User: The target is a four-helix bundle copper-binding protein from Pseudomonadota, and the binder is a nanobody.

Target sequence: MLSHQPHMQDRVLTQCILDCLDCRQTCLETVLYCLNTGGKHAESAQLRLLYDCIDICQTSADFMLFGSEMHAQICTSSAAICERCAQGCDEFADDPRMQACAEMCRRCAASCRHMGMKQAA

Starting nanobody: QVQLQESGGGLVQAGGSLRLSCAASGQTFSIRQMGWFRQAPGKEREFVALILKINGITYYADSVQGRFTISRDNAETTVYLQMNSLKPEDTAVYYCAASRFSRQEEPEEYNYWGQGTQVTVSS

Computed backbone of the complex, before any changes:
Amino acid sequence: MLSHQPHMQDRVLTQCILDCLDCRQTCLETVLYCLNTGGKHAESAQLRLLYDCIDICQTSADFMLFGSEMHAQICTSSAAICERCAQGCDEFADDPRMQACAEMCRRCAASCRHMGMKQAA
Amino acid sequence: QVQLQESGGGLVQAGGSLRLSCAASGQTFSIRQMGWFRQAPGKEREFVALILKINGITYYADSVQGRFTISRDNAETTVYLQMNSLKPEDTAVYYCAASRFSRQEEPEEYNYWGQGTQVTVSS
């Protein structure tokens, strides 16, 4: 389908916003979890991956909420950053909380990738 | 692993009210939404209501909009379904469900399910 139905497009956009906000919140909770856990969880490399994901997810949600024409470009960056964060969380294979964070980051990356691939017809 | 336990079902007269509860336990950090479904005899399980973890936003099926209210406790591990102005058509087994992703209204998108609680609305 080459044309967009306004009501259907609103639902797809709203889902991407929700995925970004969920991912941001999950990553914030995971930072606190990592700090309380200590050790490898609390190393600056791991924390930076989470903070990067937090920042870009908020930015993507804001662009989409404001109706910015540039939201697709931001979402493309979000997809890459969320995927990198997921890879960082994967390194904690025996930790269900880190694995849940990775899953959320990949869900968000997929939504953002889809949104970033949309182009003006 | 997440376990869900419903309570509060029963028999009520048409026009009456009932409050269902659903307590989640286990690895609840993975839950992004909780909701209610219902299944009347011979019919498919249908969406009733959901509440999001992120901000507490709620969504309702058209058939219950304005009569049912979903809410959660401060710890966000128990959800409630306040059912007002009940009709015989609301008679069903009510199931609590939880999903790892937000705004899922289809049963196949829910990862965890309770055993169900019977609600019977008499004329």
């Amino acid at each position: 389908m080459l044309s967009h139905q306004p009501h259907m497009q609103d639902r797809v956009l709203t889902q991407c916003i929700l995925d970004c906000l969920d991912c941001r919140q999950t990553c914030l909770e995971t930072v606190l979890y990592c700090l309380n856990t200590g050790g490898k969880h609390a190393e600056s490399a791991q924390l930076r991956l989470l903070y990067d994901c937090i920042d870009i997810c908020q930015t993507s949600a804001d662009f989409m909420l404001f109706g910015s024409e540039m939201h697709a470009q931001i979402c493309t960056s979000s997809a890459a950053i969320c995927e990198r964060c997921a890879q960082g969380c994967d390194e904690f294979a025996d930790d269900p909380r880190m694995q849940a964070c990775a899953e959320m980051c990949r869900r968000c990356a997929a939504s953002c990738r889809h949104m970033g691939m949309k182009q003006a017809a | 692993q997440v376990q869900l336990q419903e309570s509060g079902g029963g028999l009520v007269q048409a026009g009456g009210s009932l409050r269902l509860s659903c307590a989640a336990s286990g690895q609840t950090f993975s839950i992004r939404q909780m909701g209610w479904f219902r299944q009347a005899p011979g019919k498919e399980r249908e969406f009733v209501a959901l509440i999001l973890k992120i901000n507490g936003i709620t969504y309702y099926a058209d058939s219950v909009q304005g009569r049912f209210t979903i809410s959660r406790d401060n710890a966000e591990t128990t959800v409630y379904l306040q059912m007002n102005s009940l009709k015989p058509e609301d008679t069903a087994v009510y199931y609590c469900a939880a999903s790892r992703f937000s705004r899922q209204e289809e049963p196949e998108e829910y990862n965890y399910w309770g055993q169900g609680t019977q609600v019977t609305v008499s004329s």

Where is the site?

Advisor: It lies on two helical stretches of the target, roughly Arg11 to Glu29 and Pro96 to Arg107, and all three CDR loops reach it. Numbering is sequential along each chain, not an antibody scheme. Every structure and outcome here is a computed prediction, and none is a measurement.

User: What happens when the nanobody takes F29M and I54F together?

Advisor: This mutant ranks far worse than the start. In the starting design, Phe29 of CDR1 rests on the target's Pro96, Arg97 and Ala100, and Ile54 of CDR2 on its Leu21 and Gln25. The mutant has no reliable pose, so its contacts are unknown, and this pair alone cannot show which swap is responsible.

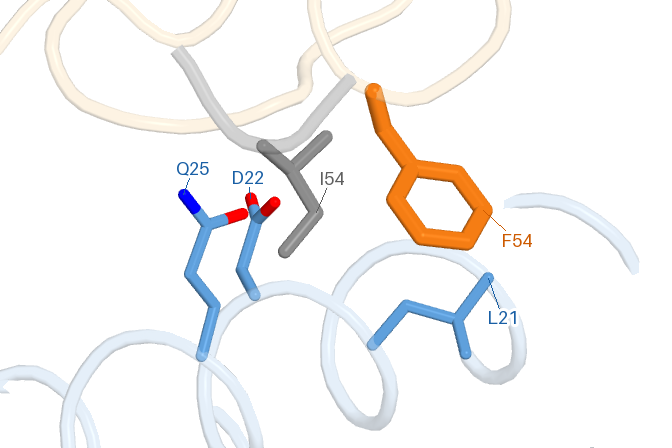
I54F near the target's Leu21, Asp22 and Gln25, with the old side chain gray, the new one orange and target residues blue. In every panel, a dashed line is a polar contact in that particular model; the text goes by what most predictions agree on, which may be fewer bonds.

User: And F29M with Y59H?

Advisor: The predicted loss is large, again with no trustworthy placement on the target. The binder's Tyr59, in CDR2, has no lasting contact to lose. Suspicion therefore falls on the shared swap, though Tyr59 could matter indirectly.

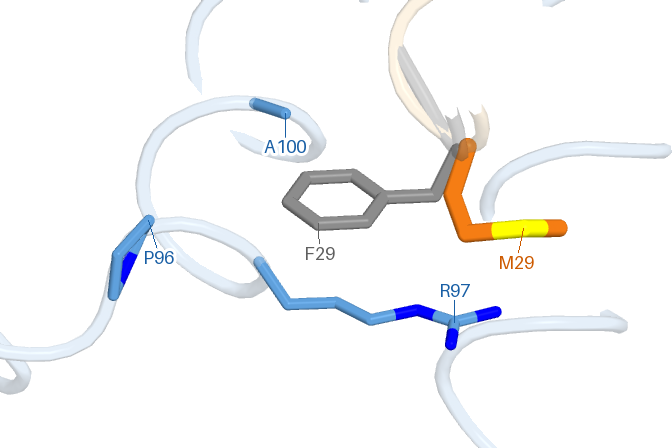
F29M laid onto the earlier design's pose, with the target's Pro96, Arg97 and Ala100.

User: What does F29M do alone?

Advisor: It is predicted to bind far more weakly, and the pose is just as uncertain. This swap is enough to account for both earlier losses, leaving I54F and Y59H unjudged. Methionine is hydrophobic but flexible, and probably cannot replace a flat, rigid ring lying across the target's Pro96, Arg97 and Ala100.

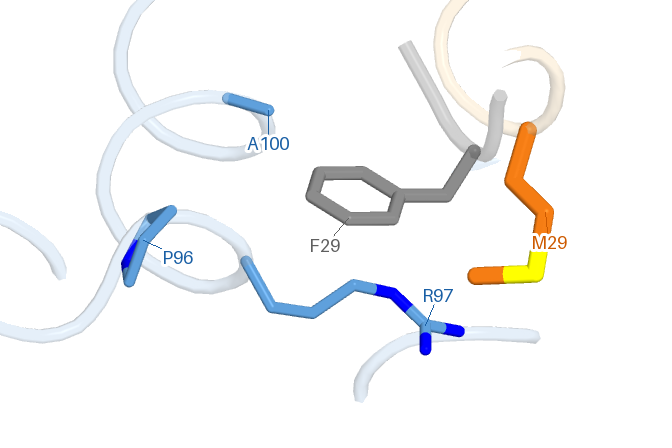
F29M beside the target's Pro96, Arg97 and Ala100.

User: How about S30A, next door in CDR1?

Advisor: It ranks about the same, so the start remains the current lead. Serine and alanine both only graze the target's Ala100, which suggests that the hydroxyl contributes little.

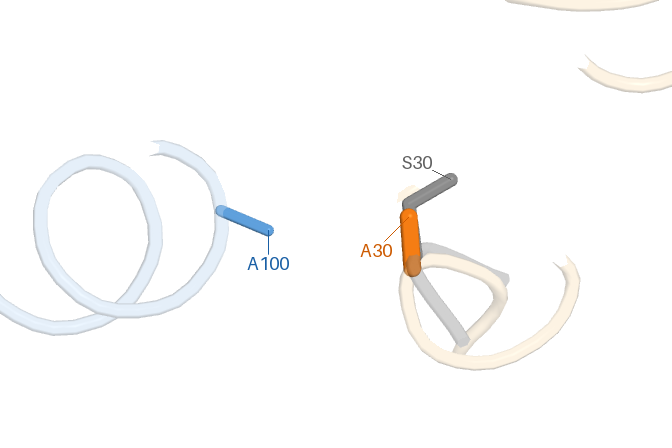
S30A beside the target's Ala100.

User: What about R103G and Q104W in CDR3?

Advisor: The pair brings a predicted gain and becomes the current lead. Before, the binder's Arg103 only brushes the target's Thr14, Gln15 and Leu18, and its Gln104 brushes Gln15 and Arg107. Now Gly103 just reaches Gln15, while Trp104 lies against Arg11, Thr14 and Leu18 and hydrogen-bonds to Gln15.

An indole offers a broad surface and a hydrogen-bond donor, which suits this partly polar patch. Glycine may make room for it, but neither swap is tested alone, so they share the credit.

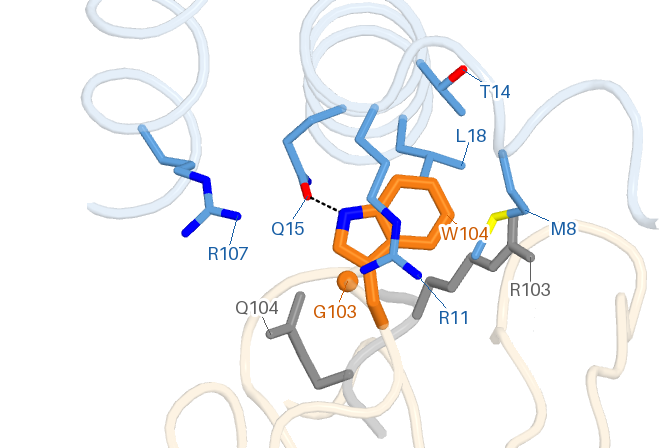
Q104W and R103G with the target's Met8, Arg11, Thr14, Gln15, Leu18 and Arg107.

User: On that background, how do F29L and K53L fare?

Advisor: They rank worse than the current lead. The binder's Leu29 does not keep the ring's contacts with Pro96, Arg97 and Ala100, and Leu53 in CDR2 cannot form lysine's salt bridge to the target's Glu29.

The pose also shifts. The binder's Arg32 trades its salt bridge to Asp22 and hydrogen bond to Gln25 for a bond to Thr26, and its Ser102 loses a backbone bond to Asp22. The result fits a preference for an aromatic ring at binder position 29, but either swap could be the cause.

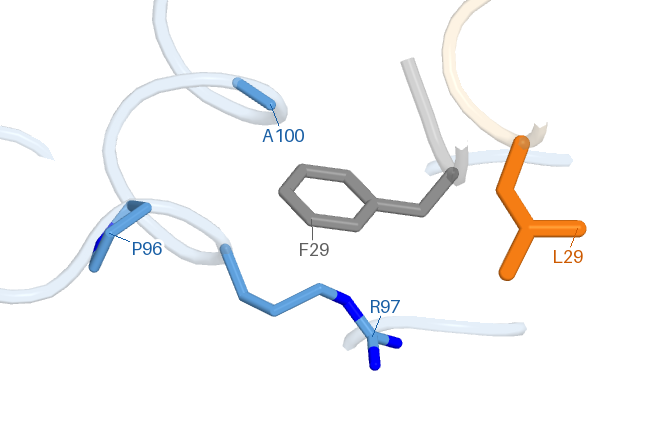
F29L with the target's Pro96, Arg97 and Ala100.

User: What is the effect of E105V?

Advisor: The predicted effect is negative. In the current lead, Glu105 of CDR3 forms a salt bridge with the target's Arg11 and leans on its Leu2, and valine holds neither contact. The binder's Trp104 also comes off Arg11 and Thr14, and its Ser102 off Leu18. The charge pair may help hold this whole stretch of loop against the helix.

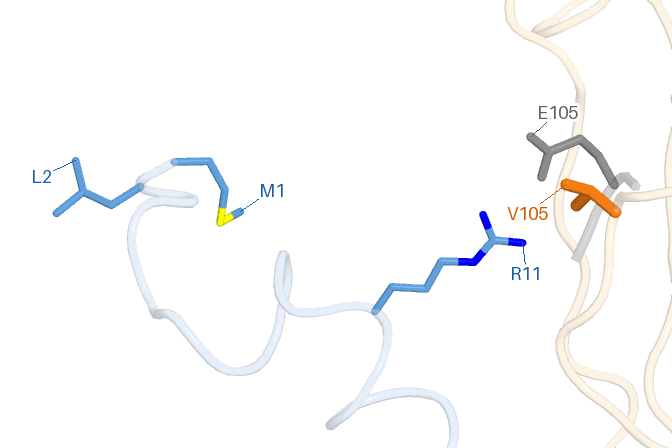
E105V near the target's Met1, Leu2 and Arg11.

User: And S99A?

Advisor: This mutant ranks better and takes over as the current lead, keeping R103G and Q104W. Neither serine nor alanine at this CDR3 position makes a steady target contact. Elsewhere, the binder's Arg32 gives up its salt bridge to Asp22 and gains packing and a hydrogen bond with Thr26. Alanine may subtly reshape the loop, but the contacts do not clearly explain the gain.

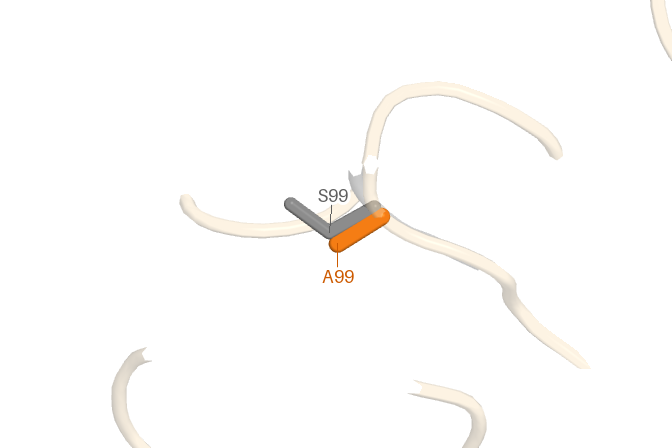
S99A, with no target residue close enough to be drawn.

User: What does R100S do?

Advisor: It is predicted to bind more weakly than the current lead. Arg100 in CDR3 forms a salt bridge with the target's Glu103, whereas serine merely skims the target's Met104. Reaching that glutamate likely takes a long, positively charged side chain.

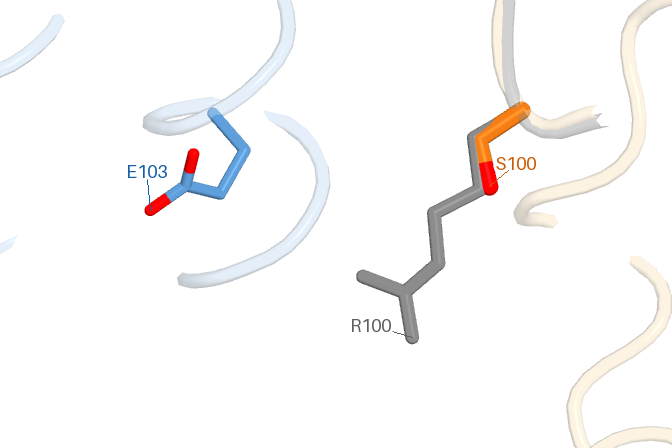
R100S beside the target's Glu103.

User: How does E106T compare?

Advisor: It gives a predicted loss. Glu106 in CDR3 is a second salt-bridge partner for the target's Arg11, and the shorter, neutral threonine has no stable contact. Together with E105V, this suggests that the arginine favors having both acids nearby.

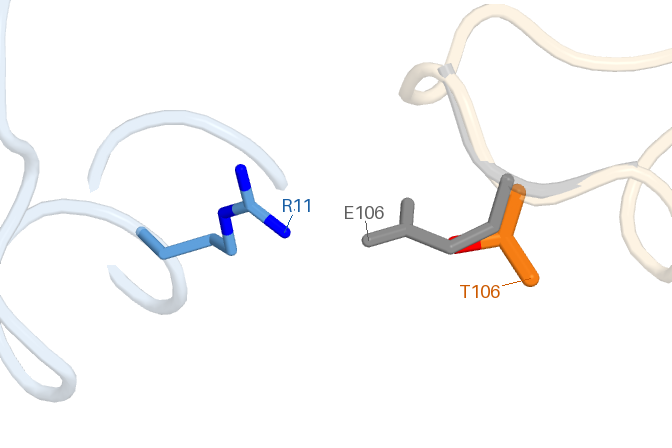
E106T beside the target's Arg11.

User: What about R32K in CDR1?

Advisor: The ranking is essentially unchanged, and the current lead keeps its arginine. Arg32 sits against the target's Asp22, Thr26 and Met104, hydrogen-bonds to Gln25 and Thr26, and pairs with Glu29. Lysine retains only the packing on Asp22 and Met104.

Elsewhere, the binder's Leu52 gains contact with Leu18, while Ser102 loses its backbone bond to Asp22 and Glu106 its bridge to Arg11. It is unclear why so many lost contacts cost so little. Perhaps a long, positive side chain near the target's acids matters more than its exact bonds.

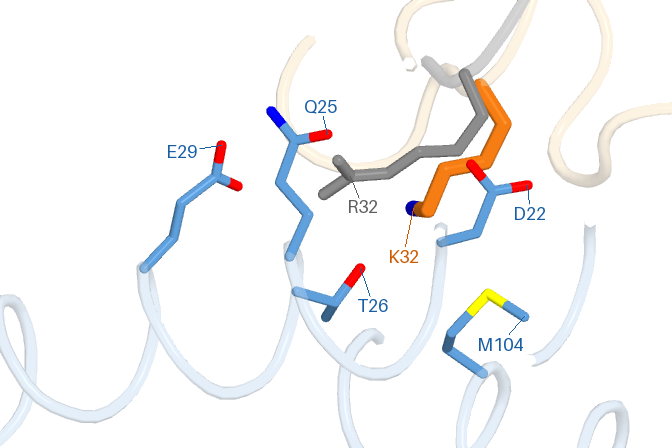
R32K among the target's Asp22, Gln25, Thr26, Glu29 and Met104.

User: And S102A in CDR3?

Advisor: That mutant ranks worse. The binder's Ser102 bonds through its backbone to the target's Gln15 and Asp22, touches Leu18, and hydrogen-bonds to Asp22 through its side chain. Alanine keeps the Gln15 and Leu18 contacts and adds a backbone bond to Arg107, but loses both bonds to Asp22.

The binder's Arg32 moves from Thr26 and Glu29 back to a salt bridge with Asp22, while its Leu52 gains Leu18 and its Trp104 gains Pro6. These additions apparently cannot make up for a small hydroxyl well placed beside a carboxylate.

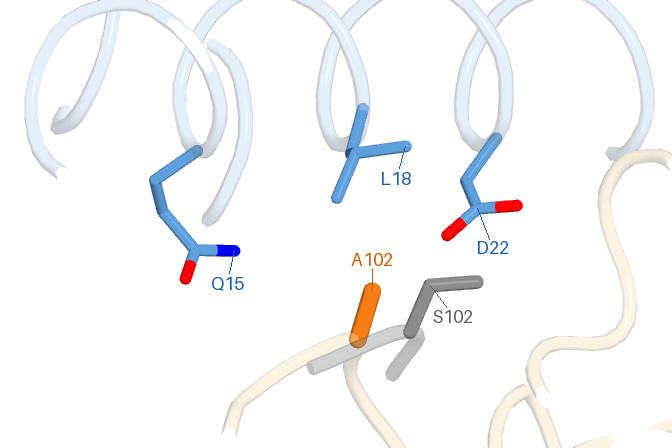
S102A with the target's Gln15, Leu18 and Asp22.

User: What comes of F101Y with G103S?

Advisor: Together they have a negative predicted effect. Phe101 in CDR3 covers the target's Glu103, Met104 and Arg107, and tyrosine keeps only the latter two. The binder's Ser103 gains a hydrogen bond to Gln15, where glycine only grazes Gln15 and Leu18. The ring's added hydroxyl may fit poorly, or serine may restrict the loop, but the two effects cannot be separated.

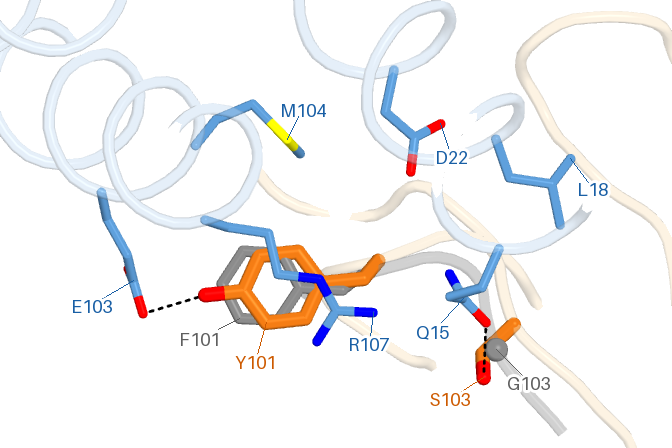
F101Y and G103S with the target's Gln15, Leu18, Asp22, Glu103, Met104 and Arg107.

User: How about K53E with S102G?

Advisor: The predicted loss is large, and no dependable pose emerges. K53E puts a negative charge where lysine pairs with the target's Glu29, inviting repulsion. S102G removes the hydroxyl that bonds to the target's Asp22 and may loosen CDR3. Either could contribute, and their shares are unknown.

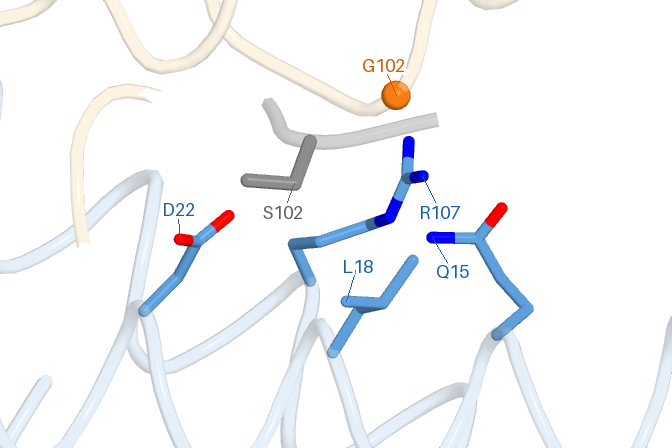
S102G laid onto the earlier design's pose, with the target's Gln15, Leu18, Asp22 and Arg107.

User: What does G103L do?

Advisor: It ranks far worse than the current lead. Leucine only skims the target's Gln15 and Arg107, so it adds little over glycine's light contact with Gln15 and Leu18. Meanwhile the binder's Trp104 loses its bond to Gln15, Glu106 loses its bridge to Arg11, and Arg32 exchanges packing on Thr26 for a salt bridge with Asp22.

The start accommodates arginine here, so bulk alone is an incomplete explanation. With tryptophan next door, the loop may need glycine's compactness or backbone freedom.

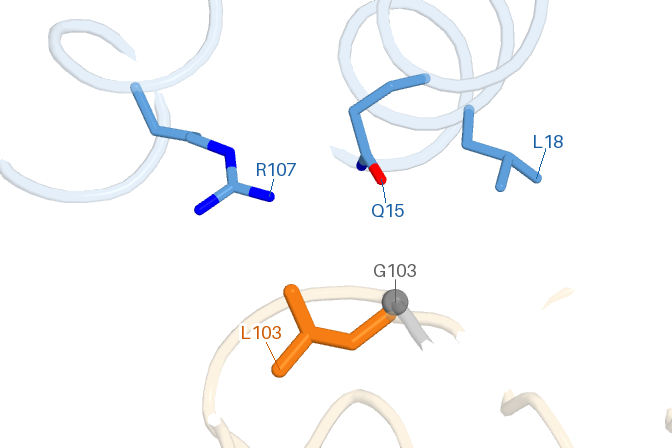
G103L near the target's Gln15, Leu18 and Arg107.

User: Which design is best overall?

Advisor: The one carrying S99A, R103G and Q104W. It ranks far better than the start, and its interface is predicted with confidence.

Final nanobody: QVQLQESGGGLVQAGGSLRLSCAASGQTFSIRQMGWFRQAPGKEREFVALILKINGITYYADSVQGRFTISRDNAETTVYLQMNSLKPEDTAVYYCAAARFSGWEEPEEYNYWGQGTQVTVSS

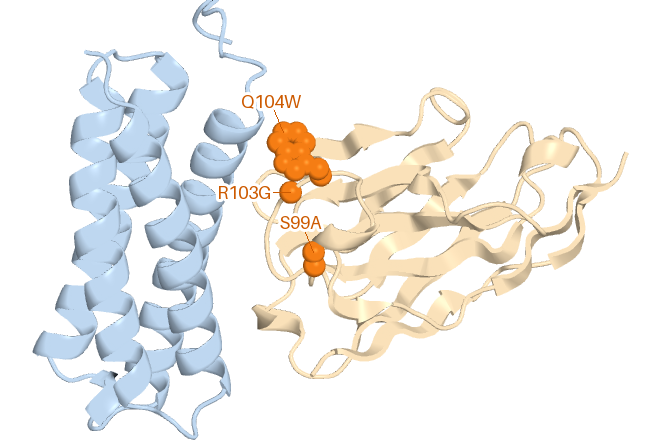
The whole final complex, with the target pale blue, the binder pale orange and side chains that differ from the start as orange spheres.

User: So what does this target want from a binder?

Advisor: The predictions favor aromatic packing flanked by matched charges. On the binder, that means Phe29 over the target's Pro96, Arg97 and Ala100, and Phe101 over its Glu103, Met104 and Arg107. Trp104 lies on the target's Arg11 and Thr14 and is favored in combination with Gly103.

The binder's Glu105 and Glu106 meet the target's Arg11, its Arg100 meets Glu103, and its Lys53 meets Glu29. Ser102 supplies a small hydrogen-bond donor for the target's Asp22. Binder position 32 accepts arginine or lysine, position 30 accepts serine or alanine, and alanine is preferred at 99.

The clearest things to avoid in the binder are methionine at 29, leucine at 103, and losing the charge at 100, 105 or 106 or the hydroxyl at 102. The cases for Lys53 and for phenylalanine over tyrosine at 101 are less certain, since they rest on paired swaps.